# Reading a nanobody interface with an ATP-cone domain

The starting design is a nanobody that sets its three binding loops (CDR1, CDR2 and CDR3) and part of its framework against a largely helical face of its target, the ATP-cone domain of the vitamin B12-dependent ribonucleoside-diphosphate reductase of Mycobacterium tuberculosis. However plausible, the structures and binding effects described here are computed predictions, not measurements.

Target sequence: AKVRRRDGTLVPFDIARIEAAVTRAAREVACDDPDMPGTVAKAVADALGRGIAPVEDIQDCVEARLGEAGLDDVARVYIIYRQRRAELR

Starting nanobody: EVQLVESGGGVVQPGGSLRLSCAASGFTVRGSAMYWYRQAAGIERELIASITLSGITAYVDSVKGRFTISRDNSENTMYLQMNSLRAEDTGLYYCAADLVDSPSDDDYWGQGTLVTVSS

The predicted pose of the binder on its target:
Amino acid sequence: AKVRRRDGTLVPFDIARIEAAVTRAAREVACDDPDMPGTVAKAVADALGRGIAPVEDIQDCVEARLGEAGLDDVARVYIIYRQRRAELR
Amino acid sequence: EVQLVESGGGVVQPGGSLRLSCAASGFTVRGSAMYWYRQAAGIERELIASITLSGITAYVDSVKGRFTISRDNSENTMYLQMNSLRAEDTGLYYCAADLVDSPSDDDYWGQGTLVTVSS
């Protein structure tokens, strides 16, 4: 899949970035499930399929997967990290 | 101090193989997301391969089946095995790392190793 960033550029979907961001959020709230970040990242990759998605859709998908898993604490921290990176870019 | 040092670049003929190394210090490769990028002259740096914290690998279409990313935790080193090299693979190859436990959101980068594929 490809990702359209806010500035219009296309970049490859990067599962490693998703897993790293979810891992960082989970550790902030002391969620120590070692398999969860990879599982979420894979689920996001599967939901995107083969196409172009705006970066906001990817981030919304991550948040949705975390909410479905009952991980609202992780989702909240993930949203904060997403907001800060968007403002700095 | 966090450092990434690439090596293994050189001149090869089309169809040839090279293995690039990315030696890490100041952090462990096992706990990081790691990447290979390449930059051809006049083009922006492009992601070509990644390996997640959990060991999931991903590749862009132009290198799938030809390149393999891996890491060796005992040597604290990431590798890129490049087979069936083509002229369009020529460029400066960088490794990068996202240190998930670092307070910085920025990636760490090596200085690059040059790969030239010419007949």

Residues are numbered sequentially along each chain, not by an antibody scheme. CDR1 lies against target Ala16 and Arg17, CDR2 gathers around target Glu19, and CDR3 meets target Arg17, Arg24, Arg27 and Arg85. Each candidate is made from, and compared with, the best design so far, called the parent.

## CDR3, CDR2 and the charged helix

Binder Asp107 forms a salt bridge with target Arg17. What follows from changing Asp107 to Gln?

Prediction: The substitution is expected to hurt, and the starting design remains the parent. No reliable pose emerges, so it is unclear whether the lost charge or the longer side chain matters more.

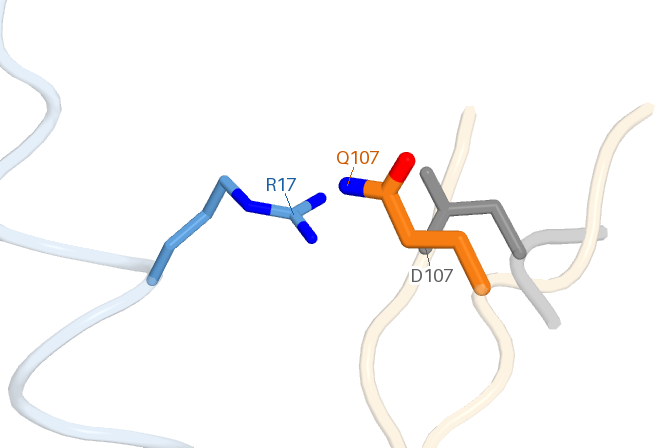
Asp107 to Gln beside target Arg17, with the old side chain in gray, the new one in orange and the target in blue. These views use one predicted model apiece and draw its polar contacts as dashes; only those that persist from model to model count as bonds in the text.

Binder Leu99 only grazes target Arg24. How does Leu99 to Ile fare?

Prediction: This is expected to help, and Ile99 is carried forward. Its backbone hydrogen-bonds to target Arg24, and binder Asp105 gains a salt bridge with target Arg85, although some contacts elsewhere disappear. Isoleucine branches close to the backbone and may steady a useful loop shape.

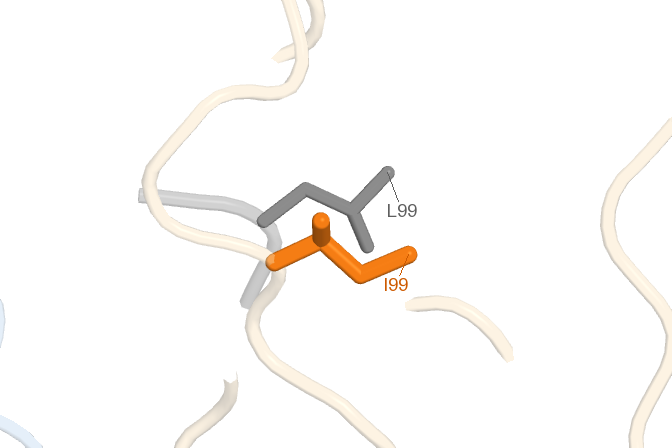
Leu99 to Ile, with no target residue near enough to be drawn.

Binder Ser54 hydrogen-bonds to target Glu19 through both backbone and side chain, while Val100 rests against target Ala20, Thr23 and Arg24. What happens with Ser54 to Gly and Val100 to Leu together?

Prediction: The pair is expected to hurt badly and is dropped. The nanobody cannot be placed with confidence. Glycine removes a hydroxyl and leucine adds bulk, but this candidate cannot separate their effects.

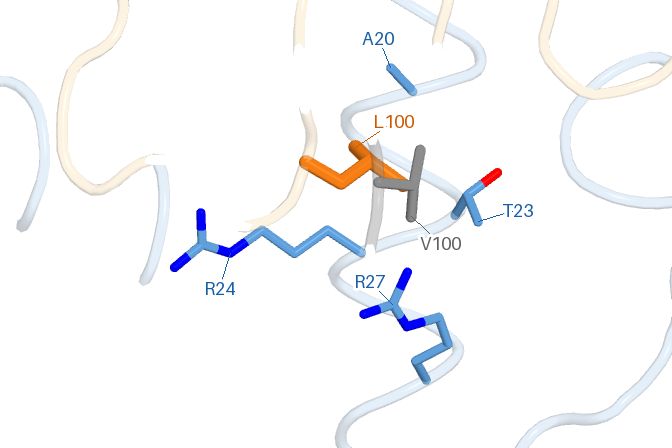
Val100 to Leu among target Ala20, Thr23, Arg24 and Arg27.

## Around target Asp14, Ala16 and Glu19

Binder Tyr35 lies across target Asp14, Ala16 and Arg17 and hydrogen-bonds to that arginine's backbone. What does Tyr35 to Arg do?

Prediction: It is expected to hurt, so the parent stays. Arg35 forms a salt bridge with target Asp14 but also sits near the positive target Arg17, which loses its salt bridge to binder Asp98. Repulsion and the lost pairing probably outweigh the new attraction.

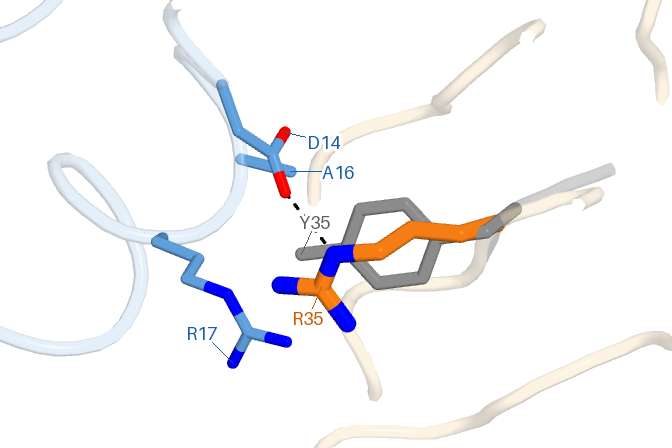
Tyr35 to Arg beside target Asp14, Ala16 and Arg17.

The hydroxyl and backbone of binder Ser54 both bond to target Glu19. What is the effect of Ser54 to Ile?

Prediction: Isoleucine is expected to hurt severely and is not kept. No dependable complex is modelled. A branched, nonpolar side chain may crowd the glutamate while offering it no hydrogen bond.

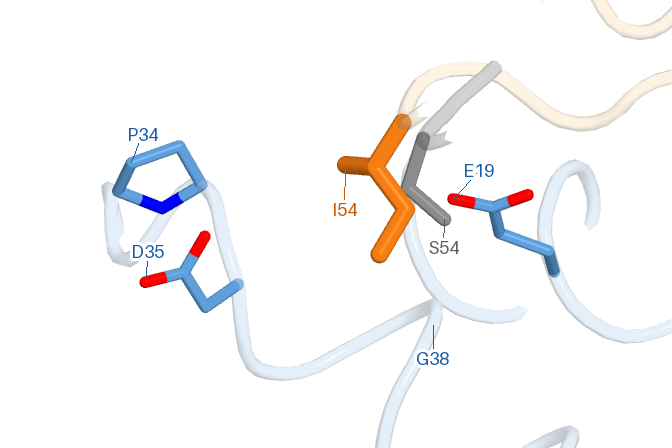
Ser54 to Ile with target Glu19, Pro34, Asp35 and Gly38.

In CDR1, binder Ala33 touches target Ala16. How does Ala33 to Val compare?

Prediction: This candidate is expected to hurt greatly, and Ala33 stays. There is no trustworthy pose to inspect, but the facing alanines may leave too little room for valine's extra methyl groups.

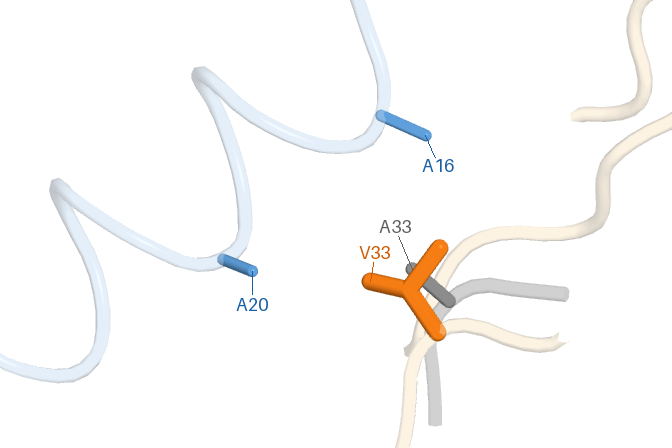
Ala33 to Val near target Ala16 and Ala20.

Binder Ile56 lies against target Ile15, Gly38 and Lys42, and Asp101 forms a salt bridge with target Arg27. What comes of combining Ile56 to Glu with Asp101 to Asn?

Prediction: Together they are expected to hurt badly, and neither is retained. The binding arrangement becomes uncertain. One substitution puts charge into a packing site and the other removes it from an ion pair, so either could be responsible.

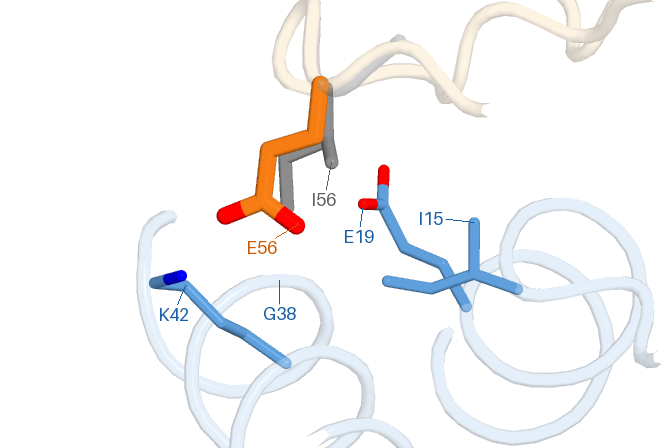
Ile56 to Glu, laid onto the parent's pose, with target Ile15, Glu19, Gly38 and Lys42.

Binder Ser50 makes only glancing contact with target Asp14 and Ala16. What about Ser50 to Thr?

Prediction: The added methyl group is expected to hurt, so serine remains. Thr50 reaches target Ala16, but binder Ala33 loses its contact there, Tyr35 its bond to the backbone of target Arg17, and Thr52 its packing against target Glu19. The new contact seems to displace more useful ones.

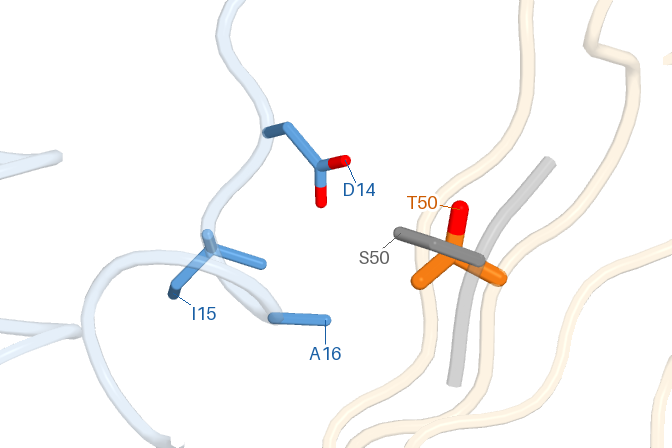
Ser50 to Thr beside target Asp14, Ile15 and Ala16.

Binder Tyr35 covers target Asp14, Ala16 and Arg17, while Ser54 bonds to target Glu19. How does a candidate with Tyr35 to Trp and Ser54 to Tyr fare?

Prediction: Little change is expected, and the parent is kept. Trp35 covers the same residues and hydrogen-bonds to target Asp14. Tyr54 keeps the backbone bond, packs against target Glu19, Pro34 and Pro37, and bonds to target Arg27. Contacts lost at binder Ala33, Ile99 and Asp105 may offset these gains, though the effect of either substitution alone is unknown.

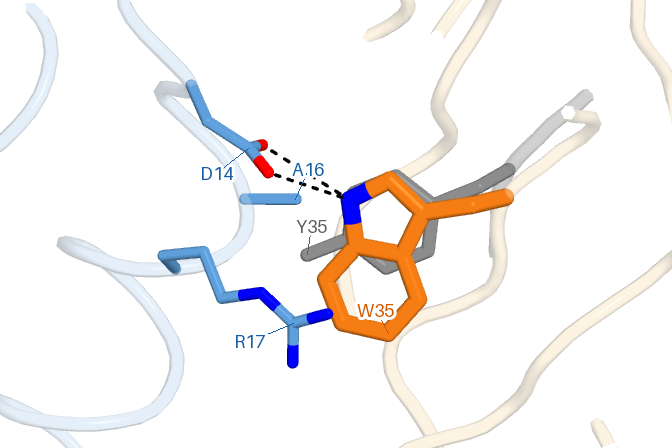
Tyr35 to Trp with target Asp14, Ala16 and Arg17.

Binder Ile56 nestles against target Ile15, Gly38 and Lys42. What does Ile56 to Asn do on its own?

Prediction: It is expected to hurt severely and is discarded. Asn56 gives up that packing and merely brushes target Glu19, suggesting that this site needs a substantial nonpolar side chain.

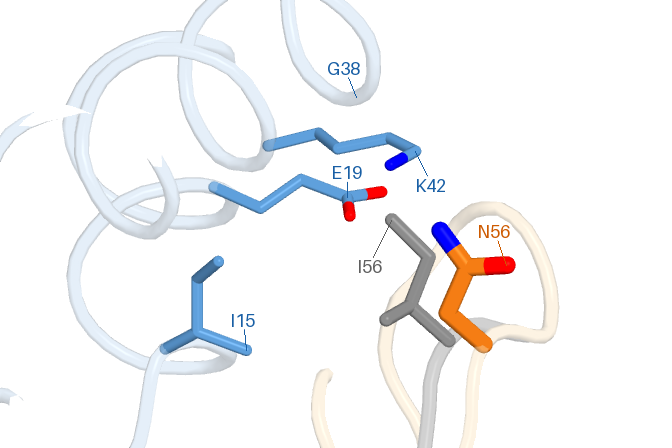
Ile56 to Asn among target Ile15, Glu19, Gly38 and Lys42.

The ring of binder Tyr35 spans target Asp14, Ala16 and Arg17, with a hydrogen bond to the arginine's backbone. What follows from Tyr35 to His?

Prediction: Histidine is expected to help and joins Ile99 in the parent. It hydrogen-bonds to target Asp14 and still leans on target Arg17. Binder Leu47 and Ser50 also engage that aspartate, and Tyr37 bonds to the arginine, although Ile56 and Asp105 lose some contact. The smaller polar ring may let its neighbours settle closer without bringing arginine's full positive charge.

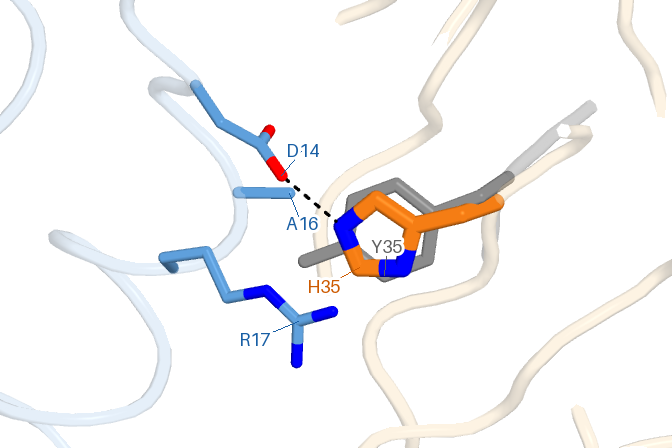
Tyr35 to His beside target Asp14, Ala16 and Arg17.

## The arginines facing CDR3

The backbone of binder Ile99 bonds to target Arg24, and Asp101 pairs with the charge of target Arg27. What happens with Ile99 to Met plus Asp101 to Asn?

Prediction: This combination is expected to hurt greatly and is set aside. Met99 scarcely reaches target Arg24, and Asn101 makes a hydrogen bond in place of the salt bridge. Both changes could loosen CDR3, and neither is tested alone.

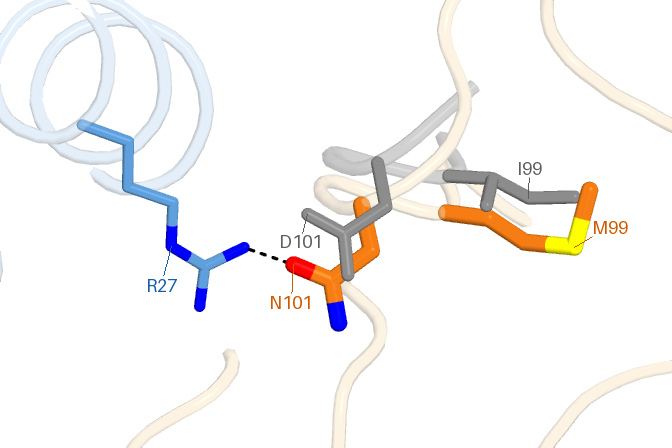
Asp101 to Asn and Ile99 to Met, with target Arg27.

Binder Arg30 has no consistent target contact, whereas Asp107 forms a salt bridge with target Arg17. How do Arg30 to Ser and Asp107 to Asn perform together?

Prediction: They are expected to help, and both pass into the parent. Asn107 hydrogen-bonds to target Arg17. Binder His35 and Ile56 gain packing and Val100 gains a backbone bond to target Arg24, while Tyr37 and Ser50 lose their hydrogen bonds. Asparagine may fit where the longer glutamine does not, but the benefit could also come from Ser30.

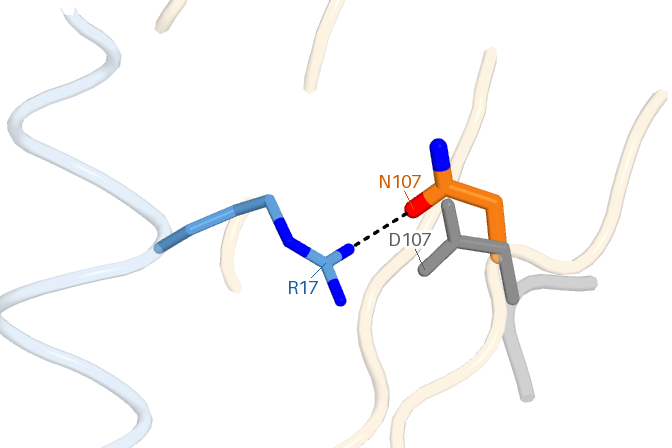
Asp107 to Asn beside target Arg17.

## The helix face at target Glu19 and Ala20

Binder Thr52 fits against target Ile15, Ala16 and Glu19 and hydrogen-bonds to the glutamate. What is the effect of Thr52 to Arg?

Prediction: Despite the nearby negative charge, arginine is expected to hurt badly, so Thr52 stays. No convincing pose is found. The long side chain probably cannot fit this close to the helix.

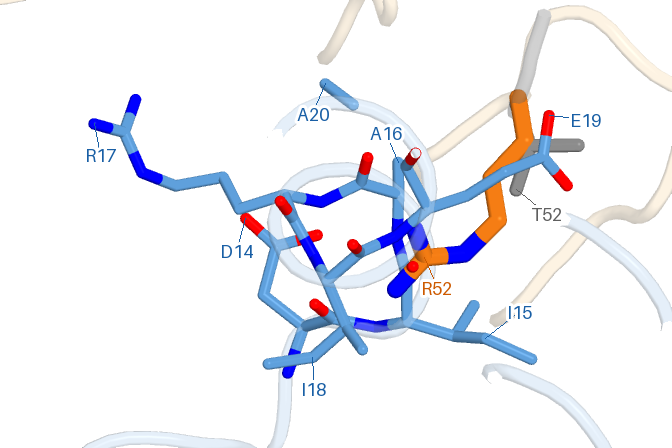
Thr52 to Arg, laid onto the parent's pose, with target residues Asp14 through Ala20.

Binder Ser54 still holds target Glu19 by backbone and hydroxyl. How does Ser54 to Thr compare?

Prediction: Even this conservative substitution is expected to hurt, and it is not kept. Thr54 touches target Glu19 and retains the side-chain bond, but the backbone bond disappears, as does the packing of binder His35 against target Asp14. Branching near the backbone, shared with isoleucine but not tyrosine, may disturb the loop's geometry.

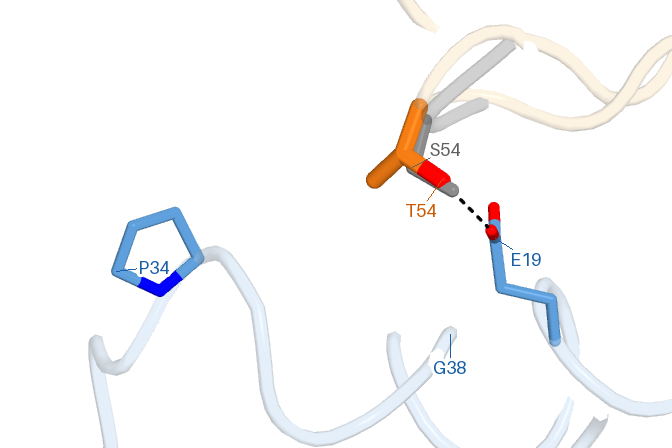
Ser54 to Thr with target Glu19, Pro34 and Gly38.

Binder Val100 sits among target Ala20, Thr23, Arg24 and Arg27, with a backbone bond to Arg24. What does Val100 to Leu do alone?

Prediction: Leucine is expected to hurt severely, and valine remains. Leu100 keeps the same partners, while at target Asp14 binder Ser50 gains a hydrogen bond and His35 loses packing. These contacts do not explain so large a drop, though a poorer shape match is possible.

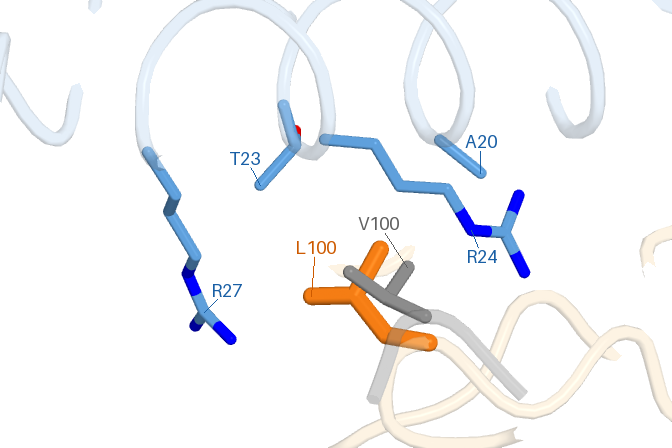
Val100 to Leu against target Ala20, Thr23, Arg24 and Arg27.

Binder Leu53 covers target Ala20 and bonds through its backbone to target Glu19. What comes of Leu53 to Asn?

Prediction: The substitution is expected to hurt greatly, leaving the parent unchanged. The complex cannot be modelled with confidence. A polar amide is probably a poor replacement for leucine against the alanine's methyl group.

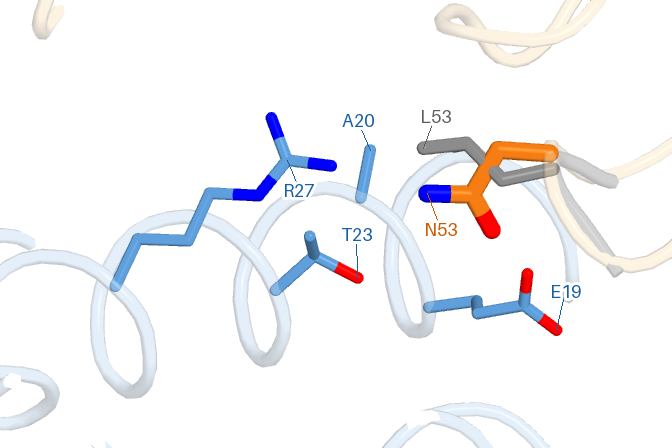
Leu53 to Asn, laid onto the parent's pose, with target Glu19, Ala20, Thr23 and Arg27.

## The whole interface

The best design carries Arg30 to Ser, Tyr35 to His, Leu99 to Ile and Asp107 to Asn. It is predicted to be far better than the start, and its interface is modelled with confidence.

Final nanobody: EVQLVESGGGVVQPGGSLRLSCAASGFTVSGSAMHWYRQAAGIERELIASITLSGITAYVDSVKGRFTISRDNSENTMYLQMNSLRAEDTGLYYCAADIVDSPSDDNYWGQGTLVTVSS

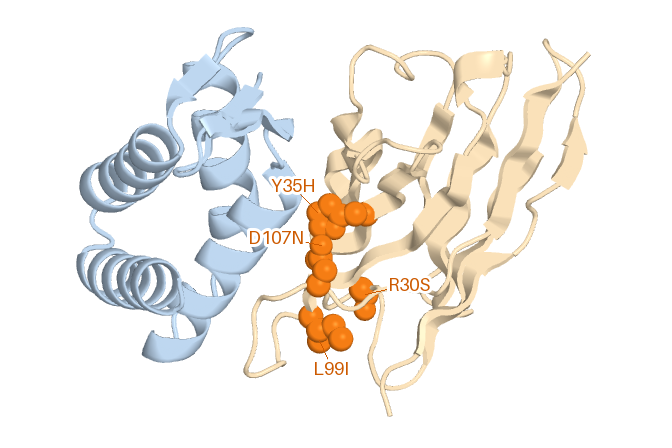
The final complex, with the target in pale blue, the binder in pale orange and the side chains that differ from the start as orange spheres.

The predictions favor a binder whose CDR2 surrounds target Glu19 with hydrogen bonds, from the small hydroxyl side chains of Thr52 and Ser54 and the backbone at positions 53 and 54. Nonpolar Leu53 and Ile56 supply the flanking packing. In CDR1, they favor a small Ala33 opposite target Ala16 and a compact polar ring, His35, at target Asp14.

In CDR3, the preference is for Ile99 and Val100, both branched near the backbone, and for acidic side chains facing the arginines: Asp98 with target Arg17 and Arg24, Asp101 with target Arg27, and Asp105 with target Arg85. Binder position 107 can be a neutral asparagine, at least alongside Ser30.

The predictions argue against arginine at binder positions 35 and 52, asparagine at 53 and 56, threonine or isoleucine at 54, and glutamine at 107. They also disfavor the small increases in bulk tried at 33, 50 and 100, where a close fit appears to matter more than added surface.